Client: The target is micrococcal nuclease from Alphaproteobacteria, with this sequence: MSNSRFVEAGTGSIDCVVDGDTFWLRGAKIRIADIDTPELSPPRCECERQNGMAATQRLLEILNPGPIVLKSTTRDEDRFGRKLRVVFRGDRSVGDVLVAEGLARKWEGSRRGWCD

The starting binder is: MTPNERKLLLADQLEAFIKREKGITNRQRQDMKMIVKALRIYADPNDTEDDAGPLRSDLFAAIRVLKEQIDDPDLKALLDEIKEALTEFYIANQ

Backbone model:
């Protein structure tokens, strides 16, 4: 599957981006494994707000131009029922793109703040 | 009432809404169930797994979207109380 048209959440579209690491695809909520992005609801500071908005917009831009591939991790869902997937455009991880652009950080087993 | 007891009460109230409400979409149901699970996990003082950060924006976005999509004053009031309890939790666990 592949050429979904993504929009921001709240527009009534089936496929939509929630924030920089979470999106809906065909009725499943997908959490991009291995990264963390800044908090938007609510952000703890202006820097977190700005970086989180940028990450959300950037994920939308990355997901739309063409097909993506979802790979399962060893853990299929988190404790909250979100599907954990590594997301690829071609041979490039979408998570790695966001990290390289400074919009996400690698998840290292604990969260790190965005306001220091 | 302790903050943990409040989170459990709110989780029970939201779960009761899910069980009695027949007109919600599958997405709305998934989001409400996610909120119930989060309230119960965060109310457990023995739960030491640190995965609250990856979920925070999704929880608050879900609350906002549910309030926009479902025109039910009792649910809106409940979601406001849930937002307050989760905000208090995240402030306390920064």
């Amino acid at each position: 599957m592949s050429n979904s048209r993504f929009v921001e959440a709240g527009t009534g579209s089936i496929d939509c981006v929630v924030d920089g690491d979470t999106f809906w695809l065909r009725g499943a909520k997908i959490r991009i494994a291995d990264i963390d992005t800044p908090e938007l609801s609510p952000p703890r500071c202006e820097c977190e707000r700005q970086n989180g908005m940028a990450a959300t917009q950037r994920l939308l831009e990355i997901l739309n131009p063409g097909p993506i591939v979802l790979k399962s991790t060893t853990r299929d869902e988190d404790r909250f029922g979100r599907k954990l997937r590594v997301v690829f455009r071609g041979d490039r991880s979408v998570g790695d793109v966001l990290v390289a652009e400074g919009l996400a950080r690698k998840w290292e087993g604990s969260r790190r703040g965005w306001c220091d | 009432m302790t903050p943990n007891e409040r989170k459990l009460l709110l989780a029970d109230q939201l779960e009761a809404f899910i069980k009695r409400e027949k007109g919600i979409t599958n997405r709305q149901r998934q989001d409400m169930k996610m909120i119930v699970k989060a309230l119960r996990i965060y109310a457990d003082p023995n739960d030491t797994e640190d995965d609250a950060g990856p979920l925070r924006s999704d929880l608050f976005a879900a609350i906002r979207v549910l309030k926009e999509q479902i025109d039910d004053p009792d649910l809106k009031a409940l979601l406001d109380e849930i937002k307050e309890a989760l905000t208090e939790f995240y402030i306390a666990n920064q």

Consultant: All structures and binding outcomes here are computational estimates, and none has been measured.

Client: With the starting design as the reference, is E49Q predicted to weaken binding?

Consultant: No, predicted binding is about the same, so the reference stays. Glu49, in a binder loop, rests against the target's Arg79 and forms a salt bridge with it. Neutral glutamine only grazes that arginine, which suggests this charge pair contributes little.

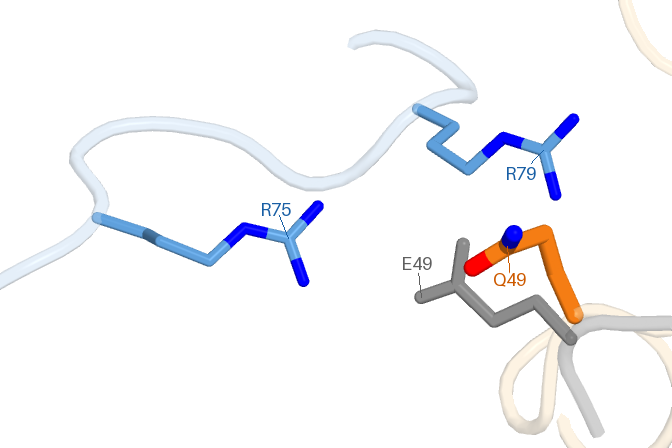
E49Q is shown with the old side chain in gray, the new one in orange, and the target's Arg75 and Arg79 in blue. Dashes in these pictures mark polar contacts in a single prediction; the text counts only contacts that most of the models share.

Client: We are choosing designs to keep. Should S57R+Y90D bind worse than the reference?

Consultant: Yes, it is expected to bind worse and is dropped. Ser57, on binder helix 3, sits against target Asp19 and makes a backbone hydrogen bond to target Glu39. Tyr90, on binder helix 4, has no consistent target contact. The variant cannot be placed reliably. Arginine may be too bulky for the serine's site, but the effects of the swaps cannot be separated.

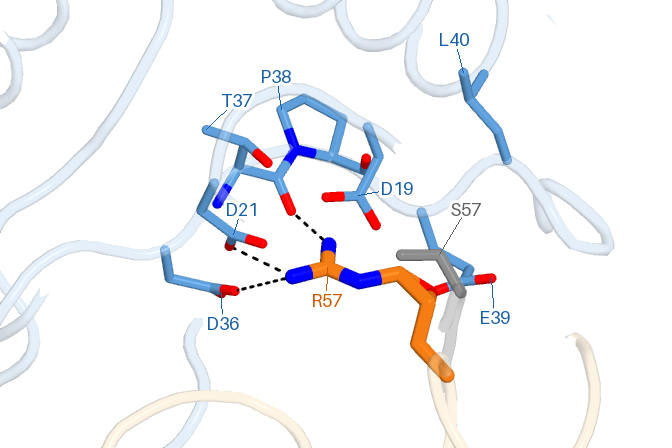
S57R is shown with target residues including Asp19, Glu39 and Leu40.

Client: True or false: Q30N changes predicted binding very little.

Consultant: False; predicted binding deteriorates, so Gln30 stays. From binder helix 2, it lies against the target's Trp24 and hydrogen-bonds to the backbone of target Gly27. Asparagine has the same amide on a shorter chain and may not reach, though the variant's position is too uncertain to confirm that.

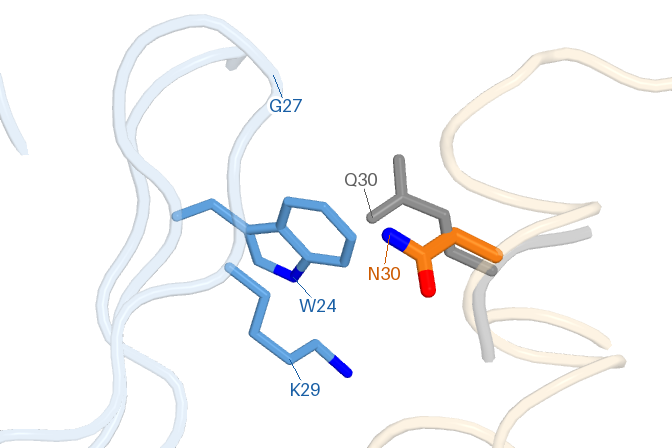
Q30N is shown with the target's Trp24, Gly27 and Lys29.

Client: Does R27M make this a weaker binder in the predictions?

Consultant: No, a stronger one is predicted, and it becomes the reference. Arg27, on binder helix 2, hydrogen-bonds to the target backbone at Ser13 and Ile14 and leans on target Ile14 and Trp24. Methionine gives up those bonds but nestles against the target's Ser13, Ile14, Trp24 and Gly27. A flexible, nonpolar chain probably suits this greasy patch better than a charged one. Binder Glu49 also gains a backbone hydrogen bond to target Arg79.

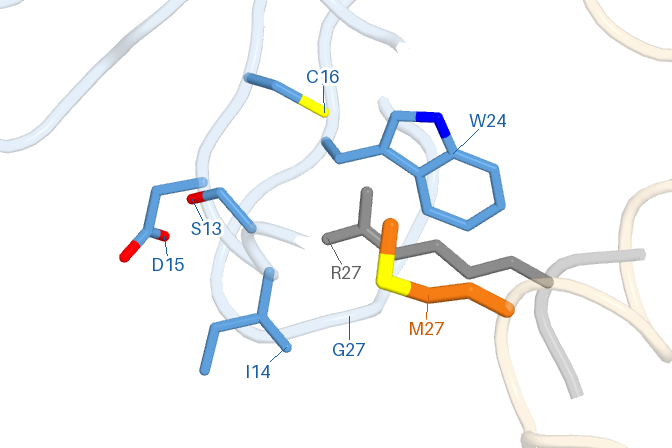
R27M is shown with target residues including Ser13, Ile14, Trp24 and Gly27.

Client: Before we keep or discard R64M, should we expect it to bind worse?

Consultant: No, it should bind about like the reference, and it is not kept. Neither side chain at this position on binder helix 3 engages the target steadily. A new hydrogen bond from binder Ser57 to the backbone of target Leu40 brings no evident benefit.

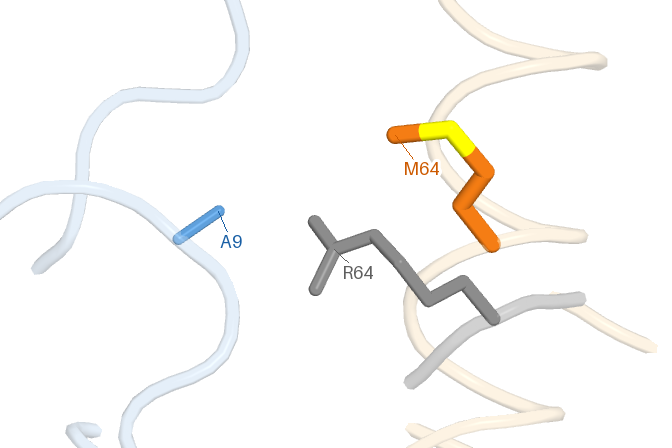
R64M is shown with the target's Ala9.

Client: True or false: R56E leaves modelled binding much as it is.

Consultant: True in the models, so Arg56 stays. On binder helix 3, it forms a salt bridge with target Glu39 but lies near the positive target Arg44. Glutamate reverses the arrangement, pairing with the target's Arg44 and Arg111 while approaching its negative Glu39. Either charge seems to meet both attraction and repulsion here.

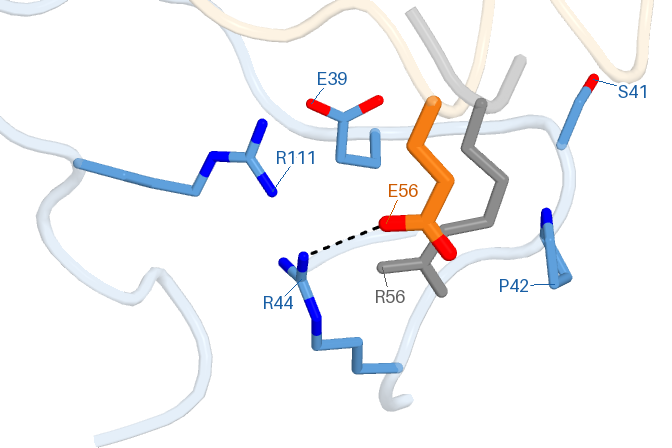
R56E is shown with target residues including Glu39, Arg44 and Arg111.

Client: Is A52G expected to weaken the binder?

Consultant: No, computed binding is essentially unchanged, and the alanine stays. Ala52, in the binder loop, makes a backbone hydrogen bond to target Arg82, whereas glycine only skims the target's Arg31, Arg82, Trp107 and Arg111. Binder Glu49 loses its backbone bond to target Arg79, while binder Ser57 gains a hydrogen bond to target Glu39, perhaps offsetting the losses.

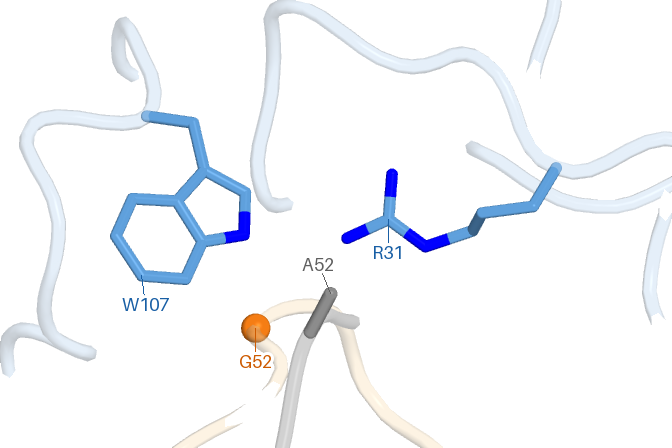
A52G is shown with the target's Arg31 and Trp107.

Client: For our selection, should G53Q bind worse than the reference?

Consultant: No, it is predicted to bind similarly and is not adopted. Gly53, on binder helix 3, hardly meets the target's Arg31 and Asp36. Glutamine hydrogen-bonds to that arginine and rests on target Leu84. However, binder Glu49 loses its backbone bond to target Arg79, and binder Arg56 its salt bridge to target Glu39, so the changes may cancel.

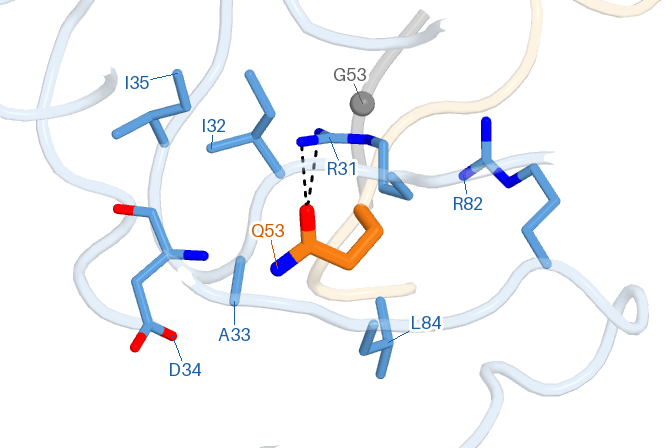
G53Q is shown with target residues including Arg31, Arg82 and Leu84.

Client: True or false: D31Q has little effect on predicted binding.

Consultant: False; predicted binding deteriorates sharply, and the swap is rejected. Asp31, on binder helix 2, touches target Trp24 and forms a salt bridge with target Lys29. Glutamine is longer and uncharged, and the variant has no dependable bound arrangement. The charge pair probably matters greatly, though the added length could also hurt.

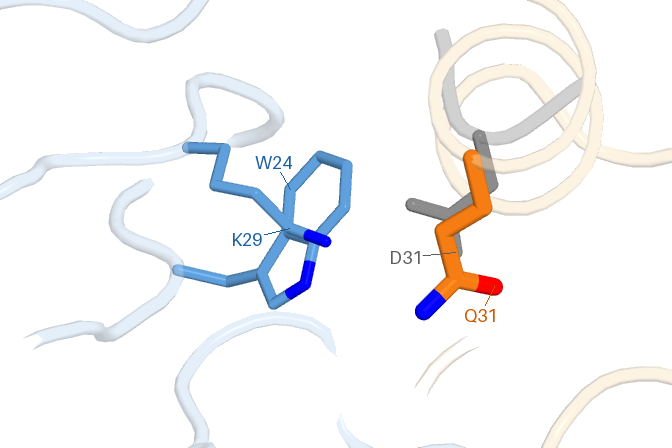
D31Q is shown with the target's Trp24 and Lys29.

Client: Does L55V give a weaker binder in the models?

Consultant: No, modelled binding is stronger, and this becomes the reference. On binder helix 3, leucine and valine both sit against the target's Phe80 and Arg82. With valine, binder Tyr42 also reaches that phenylalanine, although binder Arg56 now lies near the like-charged target Arg111. A side chain that branches closer to the backbone may let the surfaces settle together better.

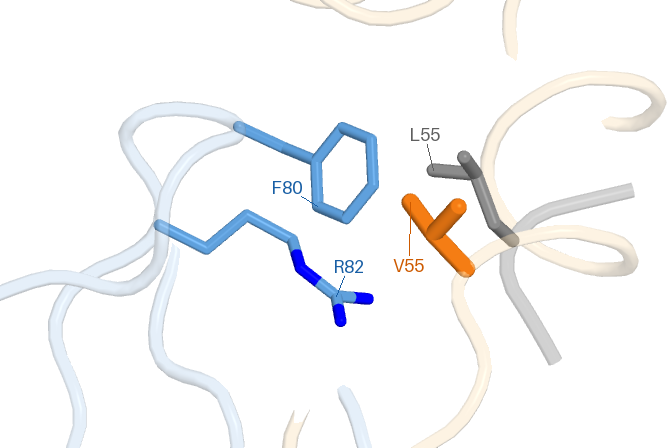
L55V is shown with the target's Phe80 and Arg82.

Client: In deciding on R56W, should we expect worse binding than the reference?

Consultant: No, expect about the same, so it is not carried forward. Tryptophan removes the binder's positive charge near target Arg44 and Arg111, but trades close contact with target Glu39 for a light touch on it and target Ser41. Binder Ser57, Asp58 and Tyr90 gain contact with target Asp19, Val18 and Pro42, respectively, while binder Pro54 loses its backbone hydrogen bond to target Arg82. These shifts apparently balance.

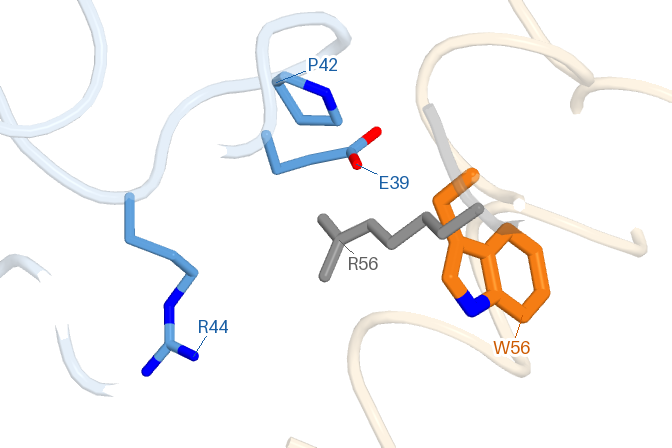
R56W is shown with the target's Glu39, Pro42 and Arg44.

Client: True or false: F60H makes little difference to computed binding.

Consultant: True, as computed, and Phe60 stays. On binder helix 3, it covers the target's Ser41 and Pro42. The smaller, more polar histidine keeps only the serine contact, so touching the proline appears dispensable here.

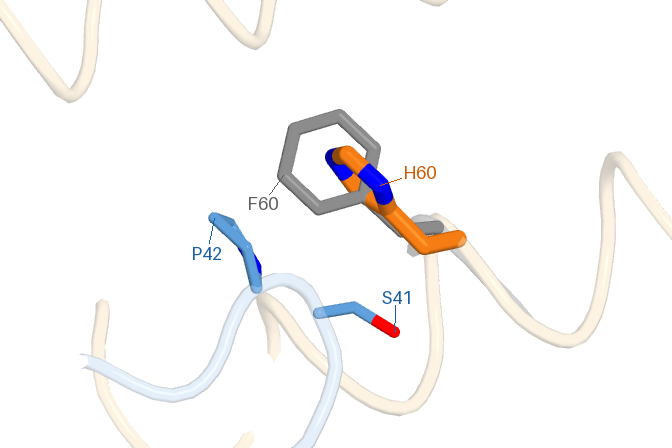
F60H is shown with the target's Ser41 and Pro42.

Client: Is V55I predicted to make binding weaker?

Consultant: No, the prediction is about level, and the binder keeps Val55. Isoleucine meets the same target residues, Phe80 and Arg82. It has leucine's size but branches next to the backbone like valine, suggesting that shape matters more than size at this position.

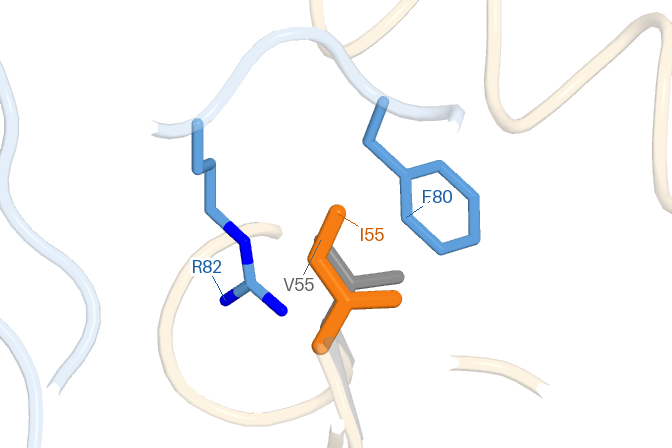
V55I is shown with the target's Phe80 and Arg82.

Client: As a candidate to keep, should V65I bind worse than the reference?

Consultant: No, it is expected to bind better and becomes the reference. Val65, on binder helix 3, contacts target Gly10, and isoleucine extends that contact to target Ala9. The extra carbon plausibly covers more of this loop of small residues. Binder Arg56 also no longer sits near target Arg111.

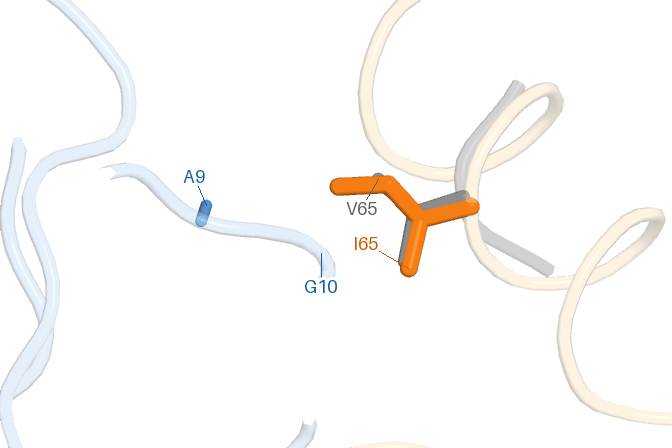
V65I is shown with the target's Ala9 and Gly10.

Client: True or false: D50Y hardly alters predicted binding.

Consultant: True; the prediction scarcely moves, and the reference stands. By this step, Asp50 in the binder loop has no stable target partner. Tyrosine only brushes the target's Trp107 and Gly109, while binder Ala52 loses contact with target Leu84. The ring seems to find no snug site.

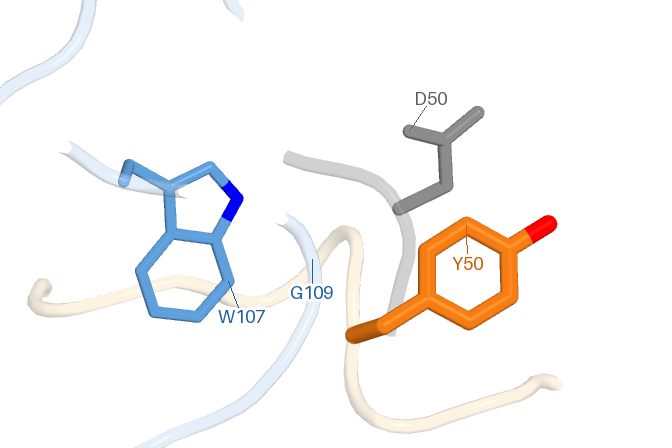
D50Y is shown with the target's Trp107 and Gly109, with the old binder laid onto the new pose.

Client: Does E49A+A61I weaken modelled binding?

Consultant: No, modelled binding strengthens, and both swaps enter the reference. At binder position 49, glutamate by now only grazes target Arg79, as does alanine. On binder helix 3, Ala61 scarcely reaches the target's Val18 and Ser41, whereas isoleucine settles against that valine. Binder Ala52 and Pro54 lose contact with target Leu84 and Asp36, respectively. The new hydrophobic contact is a plausible cause, but neither swap appears alone, so the credit stays with the pair.

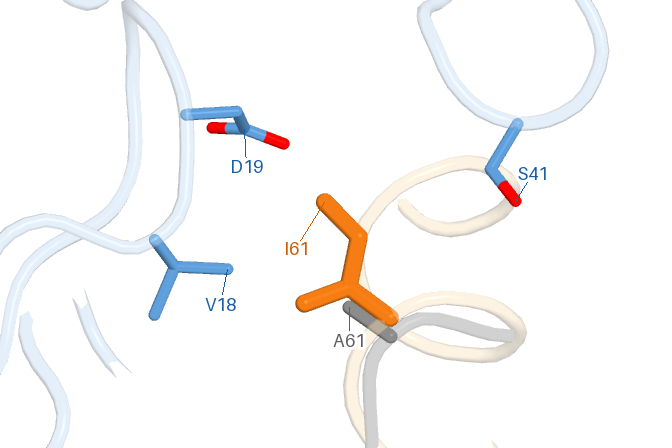
A61I is shown with the target's Val18, Asp19 and Ser41.

Client: For our shortlist, should I65T bind worse than the reference?

Consultant: Yes, worse binding is predicted, so the binder keeps Ile65. Isoleucine lies against the target's Ala9 and Gly10, while the smaller, polar threonine just skims the glycine. Binder Phe60 also loses contact with target Pro42. This fits a preference for nonpolar reach at binder position 65.

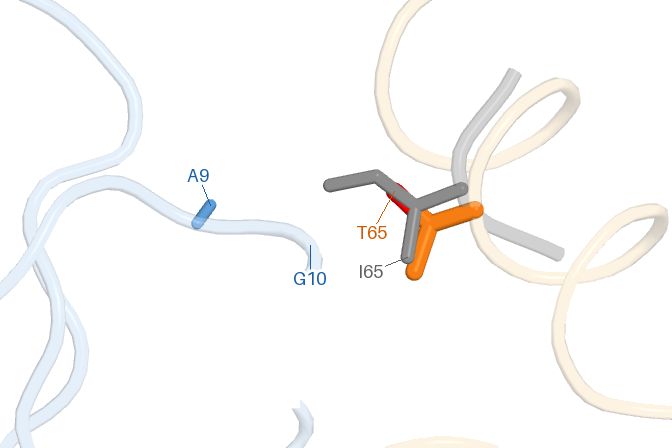
I65T is shown with the target's Ala9 and Gly10.

Client: True or false: D47Y+D58R changes expected binding very little.

Consultant: False; expected binding is far worse, and both swaps are discarded. Asp47, in the binder loop, forms a salt bridge with target Arg79, and Asp58, on binder helix 3, pairs with target Lys29 and Arg82. The variant yields no trustworthy placement. Removing those acids and pointing an arginine at positive residues probably spoils the charge match, but each swap's share is unknown.

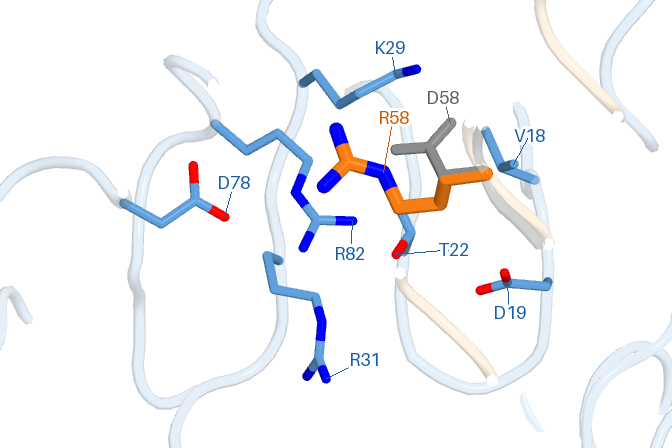
D58R is shown with target residues including Val18, Lys29 and Arg82, with the variant laid onto the earlier design's pose.

Client: Does Q30W make a weaker binder, by prediction?

Consultant: No, predicted binding is about the same, and the binder keeps Gln30. Tryptophan loses the hydrogen bond to target Gly27, but still meets the target's Trp24 and spreads onto its Lys29, Gly81 and Arg82. Binder Met34 loses contact with that arginine. Broader packing may replace the hydrogen bond, which the short asparagine presumably cannot manage.

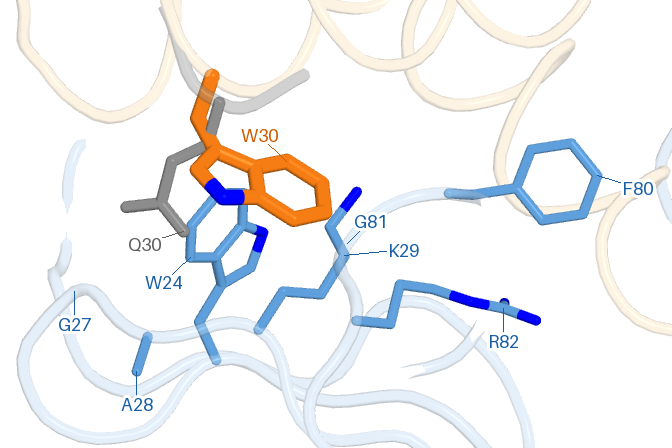
Q30W is shown with target residues including Trp24, Gly27, Lys29, Gly81 and Arg82.

Client: Which design comes out best overall?

Consultant: The one carrying R27M+E49A+L55V+A61I+V65I, which is predicted to bind far better than the start, with a confidently modelled interface. Its sequence is: MTPNERKLLLADQLEAFIKREKGITNMQRQDMKMIVKALRIYADPNDTADDAGPVRSDLFIAIRILKEQIDDPDLKALLDEIKEALTEFYIANQ

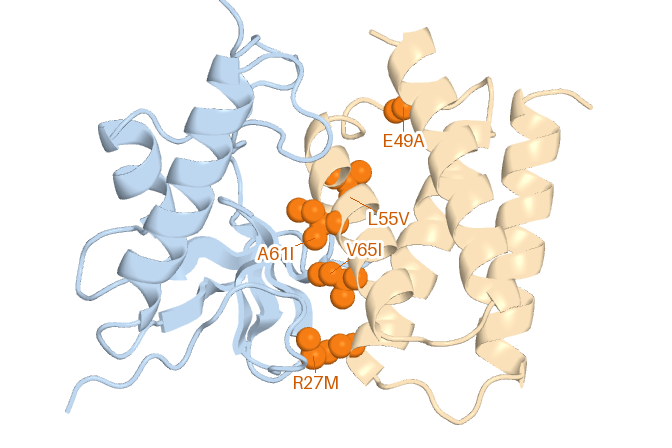
The whole final complex is shown with the target in pale blue, the binder in pale orange, and side chains that differ from the start as orange spheres.

Client: What does this target want from a binder?

Consultant: The predictions favor acids facing the target's basic residues: binder Asp31 with target Lys29, binder Asp58 with target Lys29 and Arg82, and binder Asp47 and Asp51 with target Arg79.

They also favor well-fitted nonpolar side chains on binder helices 2 and 3. That means methionine at 27 against target Ile14 and Trp24, valine or isoleucine at 55 against target Phe80, isoleucine at 65 against target Ala9 and Gly10, and possibly isoleucine at 61 against target Val18. The binder's Lys37, Ala38, Ile41 and Tyr42 help surround target Phe80. Binder position 30 seems to need enough length to reach around target Trp24, which glutamine or tryptophan supplies.

The individual swaps at binder positions 49, 50, 52, 53, 56, 60 and 64 make little predicted difference, even when they add contacts. The predictions argue against replacing the binder's Asp31 with glutamine, shortening its Gln30, or making its position 65 smaller and polar. They also disfavor arginine at binder position 57 or 58, though that evidence comes only from paired swaps.